The starting design was a 64-residue, three-helix minibinder modelled against the 2'-5' RNA ligase of Aquabacterium sp. (possibly a single domain of it). All structures and binding effects described here were computed, and none was measured.

Target sequence: MSQGALFGSDDTPPVEELFFALMPPAPAAQALTRLALELRERHGLQGKPLDEDRFHLSLHGLGQYAGLPPDLVSRAREAAATVESAPVEVSLDQAMSYGNPRERHPIVLATLVPSAGLLELHRRLGRALAHAGLGRHLTRSLSPHVSLAYVHRVLPQEAVTPVAWTATEFTLVHSFPGLHRHTHLGRWPLRG

Starting binder: MTLYEFLRREHPDAFASPADFLQHDGAIFAEANARRRAAGRPVSSDGFFTDDEIREALRELLRR

Modelled complex:
């Protein structure tokens, strides 16, 4: 039903997205900005770093819509409330391009070796979402990354000084991707 | 599990080491979105793909 607007023209409602993520605290967000600027200078890139409140490490997407379904948020909040986890260590050390290098595309900071806590949080949240009837579009795998900027030139993969933090909460994000707007619809502690 | 571990389970010869994965990581994202575009579906800027979408993207990349 909500998919009928995908072929619309200029009057199509904006795409809305709902997802769970870890938000870097201010010191880590500042380090991500510094890294993005260093990569830009070193490689002659032309993209601005994302605003610091836009940096995030996504855990699970809940789909894209022309208007969120009526009970999607309440089901997501119910699932999130059942998740228990200790604080999660995040450390990201691989910079590279994602997406088609011939088009505007993100450069990201990622890791091949996420902490056991991050993988466990992803798994537990995924199971909770499935029990709440939201599991159809979830994946069992995680590619941990934070988008730094959008660029038009390839950034070859390179190791960098890690950006790391301890996540003490996870967040439900309502996104309007075409409008570069996020709002937070809930936060849940990672206390153990 | 990580995406690397998922891909290694599906294609152990192609992903014998993390270095093999690094060669394909961004390309999987790009191919999955290209397939969404071809099907008239919105792309995912955060890489929110189903397991099946990842498998299909990978099959295409390894076929080349």
């Amino acid at each position: 039903m909500s998919q009928g607007a995908l072929f619309g023209s200029d009057d199509t409602p904006p795409v809305e997205e709902l997802f769970f993520a870890l938000m870097p605290p201010a010191p880590a967000a500042q380090a991500l900005t510094r890294l993005a600027l260093e990569l830009r200078e070193r490689h002659g890139l032309q993209g601005k770093p994302l605003d610091e409140d836009r940096f995030h490490l996504s855990l699970h997407g809940l789909g894209q819509y022309a208007g969120l379904p009526p009970d999607l948020v309440s089901r997501a909040r119910e699932a999130a409330a059942t998740v228990e986890s200790a604080p999660v260590e995040v450390s990201l050390d691989q910079a590279m391009s994602y997406g088609n290098p011939r088009e505007r595309h993100p450069i990201v900071l990622a890791t091949l070796v996420p902490s056991a806590g991050l993988l466990e949080l992803h798994r537990r949240l995924g199971r909770a979402l499935a029990h709440a009837g939201l599991g159809r579009h979830l994946t069992r795998s995680l590619s941990p990354h934070v988008s730094l900027a959008y660029v038009h030139r390839v950034l070859p993969q390179e190791a960098v000084t890690p950006v790391a933090w301890t996540a003490t909460e996870f967040t439900l994000v309502h996104s309007f991707p075409g409008l570069h707007r996020h709002t937070h619809l809930g936060r849940w502690p990672l206390r153990g | 599990m990580t995406l690397y571990e998922f891909l290694r389970r599906e294609h152990p010869d192609a992903f014998a080491s993390p270095a093999d994965f690094l060669q394909h990581d961004g390309a999987i994202f790009a191919e999955a979105n290209a397939r969404r575009r071809a099907a008239g579906r919105p792309v995912s800027s955060d890489g929110f793909f189903t397991d099946d979408e990842i498998r299909e993207a990978l099959r295409e990349l390894l076929r080349r």

The binder's N-terminus and first helix lay along the target's Ser141–Ser143 loop, with backbone hydrogen bonds to Leu142. Its second helix covered target Met96, Tyr98 and Leu112. The following loop placed binder Asp46 near target Glu17, and binder Phe48 against target Phe19 and the Ser58–Gly61 strand. The third helix faced target Arg140. Each candidate was built on, and compared with, the best design so far, called the reference.

## Candidate 1: position 51

With p.Asp51Arg, predicted binding was much weaker. Binder Asp51 had formed a salt bridge with target Arg140 and hydrogen-bonded to its backbone and to Thr139. The mutant could not be placed reliably, plausibly because an attraction to Arg140 had become a repulsion.

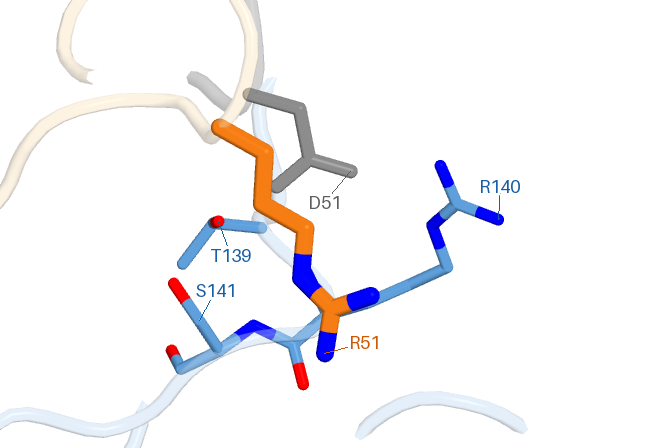
The p.Asp51Arg variant laid onto the earlier pose near Thr139, Arg140 and Ser141, with the old side chain gray, the new one orange and target residues blue. Here and below, any dashes link polar atoms that lie close in one sampled model; the text goes by what most predictions agree on, which may be fewer bonds.

## Candidate 2: positions 6 and 46

The pair p.Phe6Tyr and p.Asp46His improved the modelled interface and became the reference. Binder Tyr6 rested on target Ser141 as phenylalanine had. Binder His46 gave up aspartate's hydrogen bonds to target His56 and Ser58, but bonded to Glu17 and packed against Phe19 and His56. Replacing a repelled acid with a hydrogen-bonding ring may have helped, although neither mutation was tested alone.

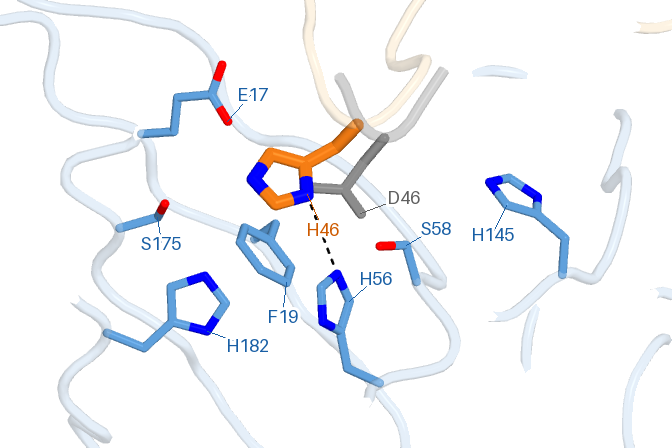
Mutation p.Asp46His among target Glu17, Phe19, His56 and Ser58.

## Candidate 3: positions 44 and 48

Combining p.Ser44Asn with p.Phe48Gln was expected to reduce affinity sharply. No dependable binding mode emerged. Binder Ser44 had only grazed the target, whereas Phe48 had covered target Phe19, Ser58, His60 and Gly61, so lost nonpolar packing was the likelier cause.

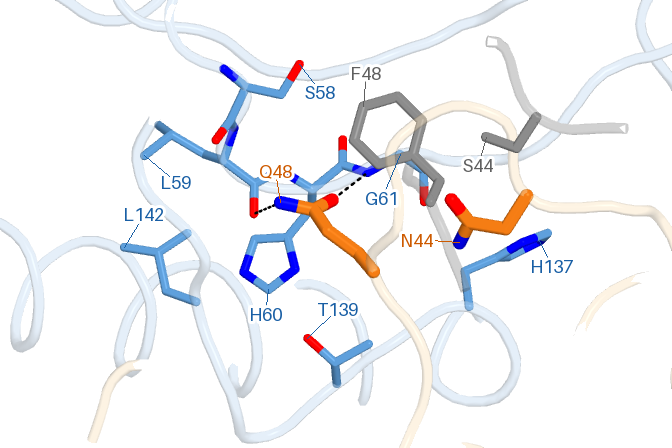
Mutations p.Phe48Gln and p.Ser44Asn, shown with the target's Ser58–Gly61 strand.

## Candidate 4: positions 22 and 48

The modelled interface deteriorated greatly under p.Leu22His and p.Phe48Gln. Binder His22 still touched target Met96 and Leu112 and bonded to the Thr111 backbone, but lost Gln94 and Gln157. Binder Gln48 bonded to the target's Gly61 backbone and lost Phe19. The new hydrogen bonds apparently did not repay making both hydrophobic side chains polar.

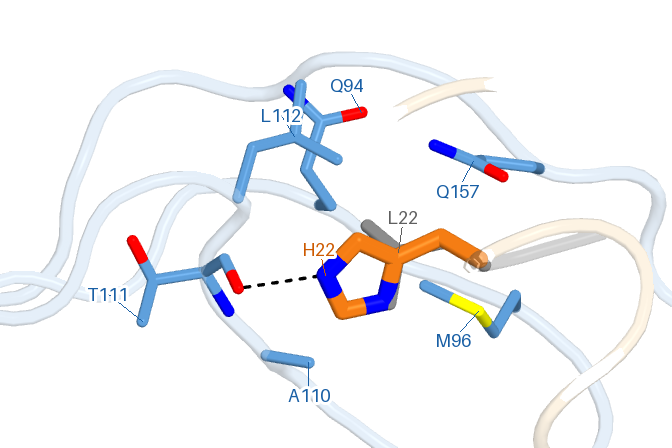
Mutation p.Leu22His beside target Met96, Thr111 and Leu112.

## Candidate 5: positions 19 and 46

For p.Ala19Ile with p.His46Asn, the predicted effect was strongly negative. The binder's position became uncertain. Asparagine may have been too small to reproduce histidine's contacts with target Glu17, Phe19 and His56. Alternatively, isoleucine may have crowded target Leu112 and Gln157, which alanine had just brushed.

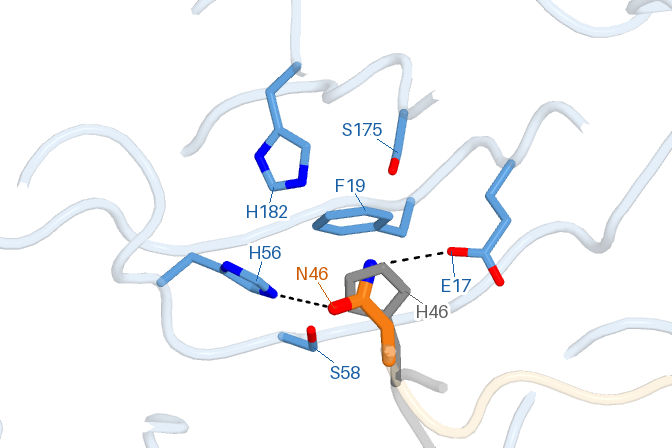
Mutation p.His46Asn near target Glu17, Phe19 and His56.

## Candidate 6: position 45

Predicted binding was essentially unchanged by p.Ser45Glu, and the reference stayed. Binder Ser45 had made only glancing contact with target Glu17, Tyr150 and Pro177. Glutamate merely skimmed Tyr150, so little seemed to be gained or lost.

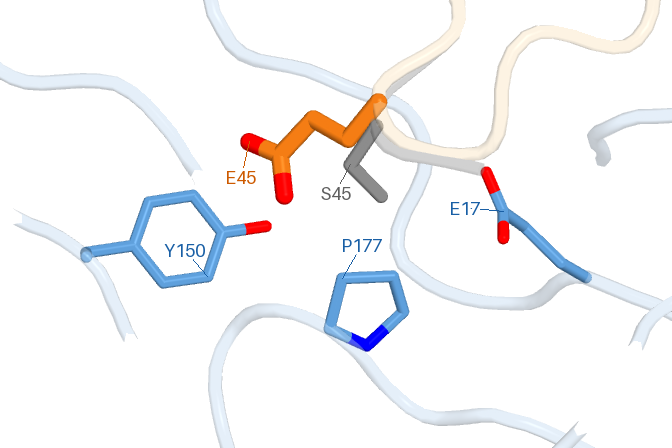
Mutation p.Ser45Glu with target Glu17, Tyr150 and Pro177.

## Candidate 7: positions 6 and 48

Together, p.Tyr6Phe and p.Phe48Asp made predicted binding far weaker. The model gave no trustworthy pose. Phenylalanine at binder position 6 had already fitted against target Ser141 in the starting design. That left the short, charged Asp48 as the main suspect, since it replaced a ring packed against the target's strand.

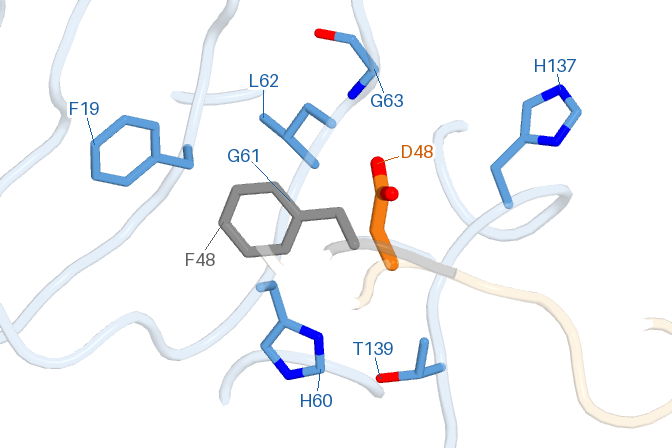
Mutation p.Phe48Asp facing target Phe19, His60 and Gly61.

## Candidate 8: positions 25 and 48

Mutations p.Asp25Ser and p.Phe48Met were expected to enhance affinity, and both were carried forward. Binder Ser25 lost aspartate's hydrogen bonds to target Tyr98 and Ser143. Binder Met48 kept packing against target Ser58 and Gly61, though not Phe19 or His60, and His46 gained a backbone hydrogen bond to target His145. These contacts did not readily explain the gain, but they suggested that a flexible nonpolar chain could replace the ring.

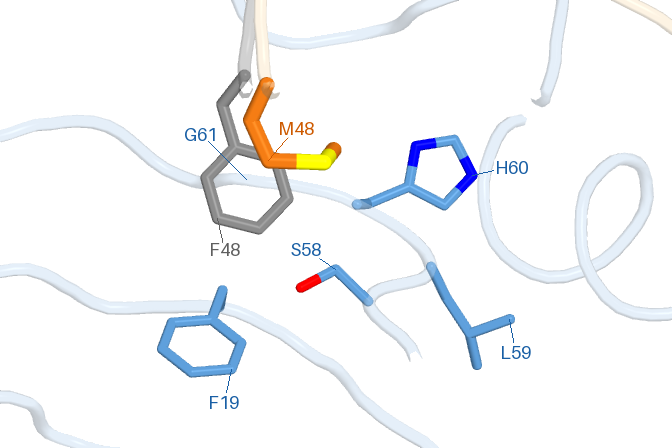
Mutation p.Phe48Met against target Phe19 and Ser58–Gly61.

## Candidate 9: position 9

The predicted effect of p.Arg9Glu was positive, making it the new reference. Binder Arg9 had held no steady contact, whereas glutamate formed a salt bridge with target Arg140. Binder Met1 also gained packing and a backbone hydrogen bond there. Matching the target's positive charge probably secured this end of the interface.

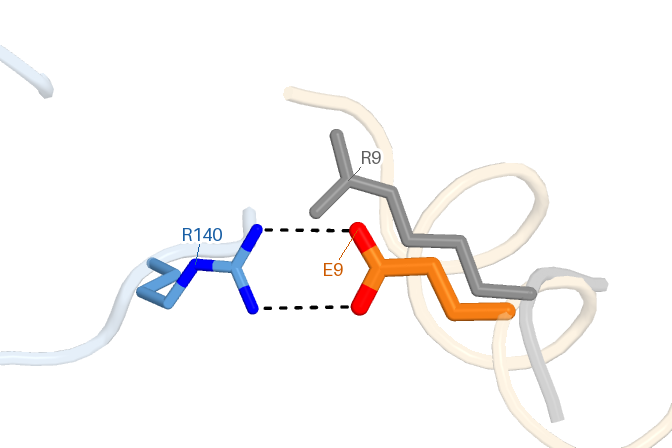
Mutation p.Arg9Glu next to target Arg140.

## Candidate 10: positions 9 and 36

Introducing p.Glu9Gln and p.Arg36Glu was expected to reduce affinity substantially. Neutral binder Gln9 lost the salt bridge to target Arg140, and Met1 and Tyr6 stopped packing against that arginine. Binder Glu36 lost Arg36's hydrogen bond to target Gln64. Either change could have contributed.

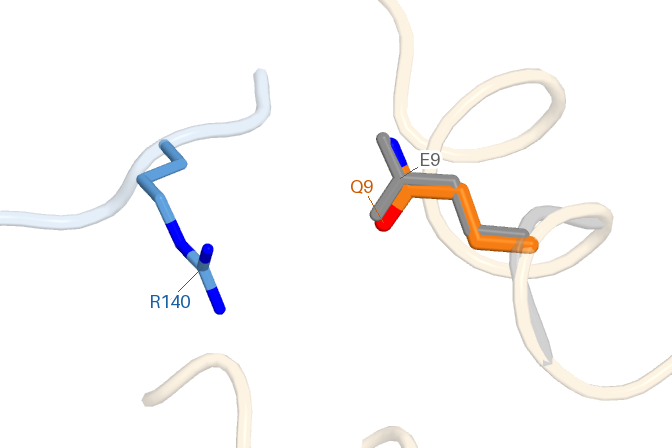
Mutation p.Glu9Gln next to target Arg140.

## Candidate 11: positions 23 and 26

Predicted binding was much weaker with p.Gln23Asn and p.Gly26Asn. The backbone hydrogen bond from binder residue 23 to target Gln157 disappeared. Where glycine had lightly touched target Ser97–Gly99, binder Asn26 packed against Tyr98 and bonded to the Gly99 backbone. However, binder Leu22 lost target Gln94 and Ala110, hinting that the added bulk shifted the helix.

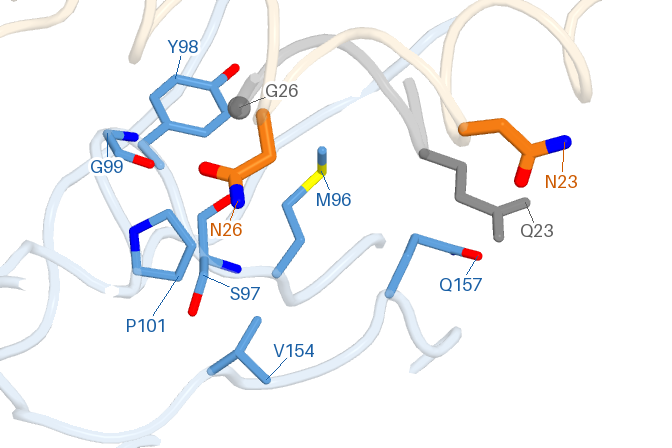
Mutations p.Gly26Asn and p.Gln23Asn near target Ser97–Gly99 and Gln157.

## Candidate 12: positions 36 and 51

The combination of p.Arg36Leu and p.Asp51Ser had a large negative predicted effect. Binder Leu36 could not supply arginine's hydrogen bond to target Gln64. Binder Ser51 kept the bond to the target's Arg140 backbone but lost the Ser141 bond and the packing on Thr139 and Arg140. Binder Met1 also let go of Arg140, so the grip on this loop appeared looser.

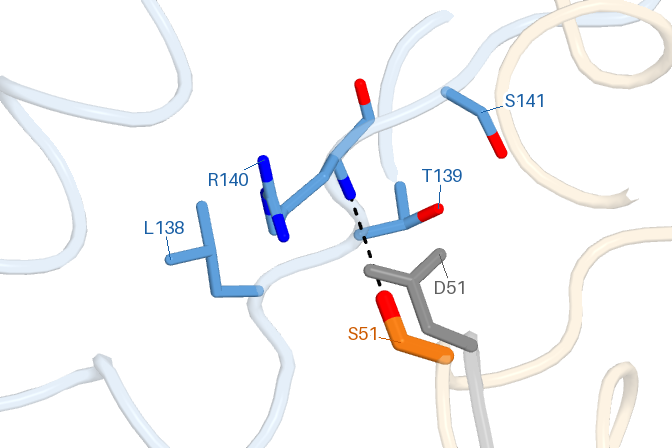
Mutation p.Asp51Ser beside the target's Leu138–Ser141 loop.

## Candidate 13: position 26

On its own, p.Gly26Thr made the modelled interface deteriorate. Unlike glycine, binder Thr26 packed firmly along target Ser97–Gly99 and bonded to the Ser97 backbone. Yet binder Leu22 lost target Ala110, and Met1 lost its backbone bond to target Arg140. As with asparagine, a side chain here seemed to gain local contact while disturbing the wider fit.

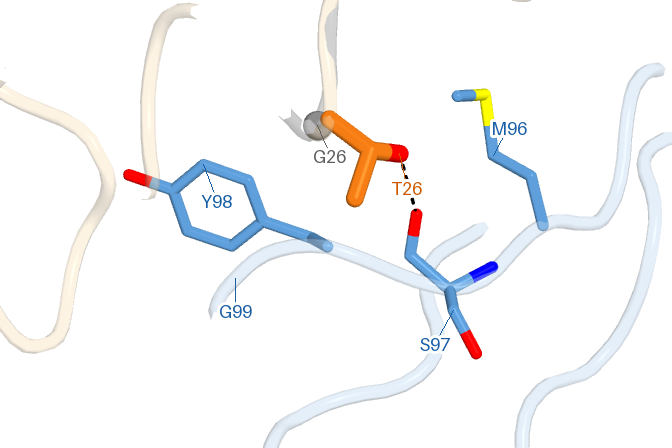
Mutation p.Gly26Thr against target Met96–Gly99.

## Candidate 14: positions 6 and 44

Predicted binding was stronger with p.Tyr6Phe and p.Ser44Pro, and both entered the reference. Binder Phe6 matched tyrosine's packing on target Arg140 and Ser141. Pro44 hardly met the target, but its neighbours Pro42 and Ser45 gained backbone hydrogen bonds to target Gln64 and Glu17, respectively. Binder Arg37 gained a salt bridge with target Glu103, while His46 lost its bonds to target Glu17 and His56. Proline may have stiffened the loop favorably, though its effect was not isolated.

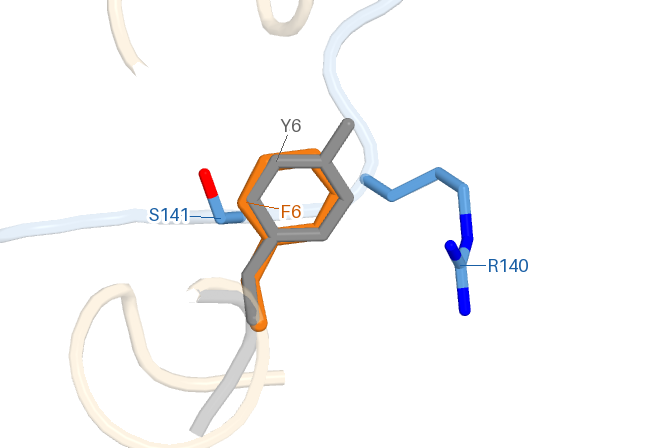
Mutation p.Tyr6Phe at target Arg140 and Ser141.

## Candidate 15: position 2

The mutation p.Thr2Met was about neutral for predicted affinity and was not kept. Binder Met2 retained threonine's contact with target Pro114 but lost Leu119, and Met1 no longer packed on target Ser141. The longer chain offered no evident advantage.

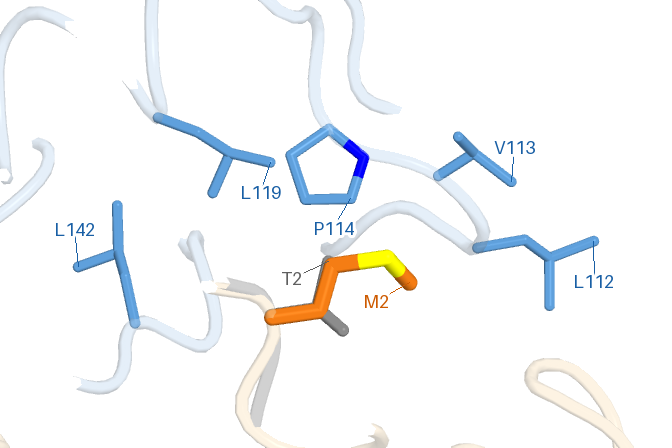
Mutation p.Thr2Met near target Pro114 and Leu119.

## Candidate 16: positions 29 and 46

With p.Phe29His and p.His46Gln, the predicted effect was negative. Binder His29 lost phenylalanine's packing against target Tyr98. Binder Gln46 kept target Phe19 and hydrogen-bonded to His56 and Ser58, but left Glu17, and Pro42 lost its backbone bond to target Gln64. The cost could not be assigned to either mutation.

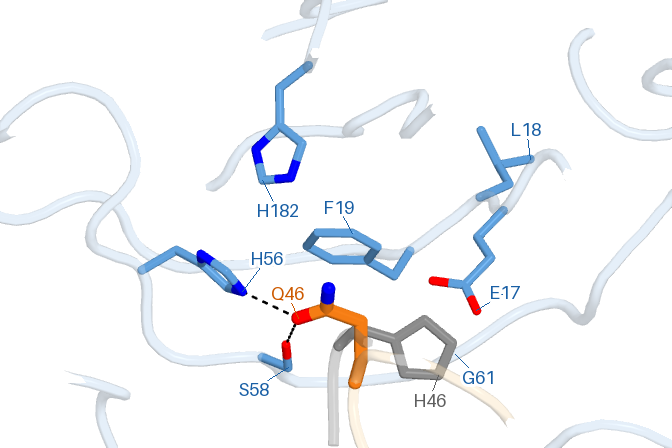
Mutation p.His46Gln among target Glu17, Phe19, His56 and Ser58.

## The final design

Candidate 14 was the best overall, with a confidently modelled interface and much stronger predicted binding than the start. It carried p.Arg9Glu, p.Asp25Ser, p.Ser44Pro, p.Asp46His and p.Phe48Met, with position 6 back at phenylalanine.

Final binder: MTLYEFLREEHPDAFASPADFLQHSGAIFAEANARRRAAGRPVPSHGMFTDDEIREALRELLRR

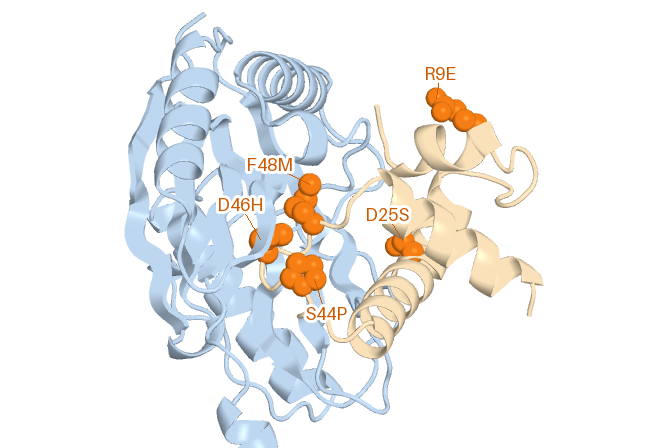
The final complex, with the target pale blue, the binder pale orange and side chains that differ from the start as orange spheres.

The predictions favored acids at binder positions 9 and 51, facing the target's Arg140 loop, and a small side chain at 26, where glycine fared best beside target Ser97–Gly99. Single mutations supported these choices most directly. That Arg140 loop also held the backbone of binder residues 1 and 3 and an aromatic ring at 6, either phenylalanine or tyrosine.

On the less direct evidence of paired mutations, the predictions favored nonpolar binder side chains at 48 against target Ser58–Gly61, at 22 against Met96 and Leu112, and at 29 against Tyr98. They also favored histidine at 46 near target Glu17 and Phe19, arginine at 36 for target Gln64, and proline at 44. Positions 2 and 45 tolerated the changes tried. The features to avoid were a positive charge facing target Arg140, polar or charged residues at binder position 48, and added bulk at 26, even when it brought new hydrogen bonds.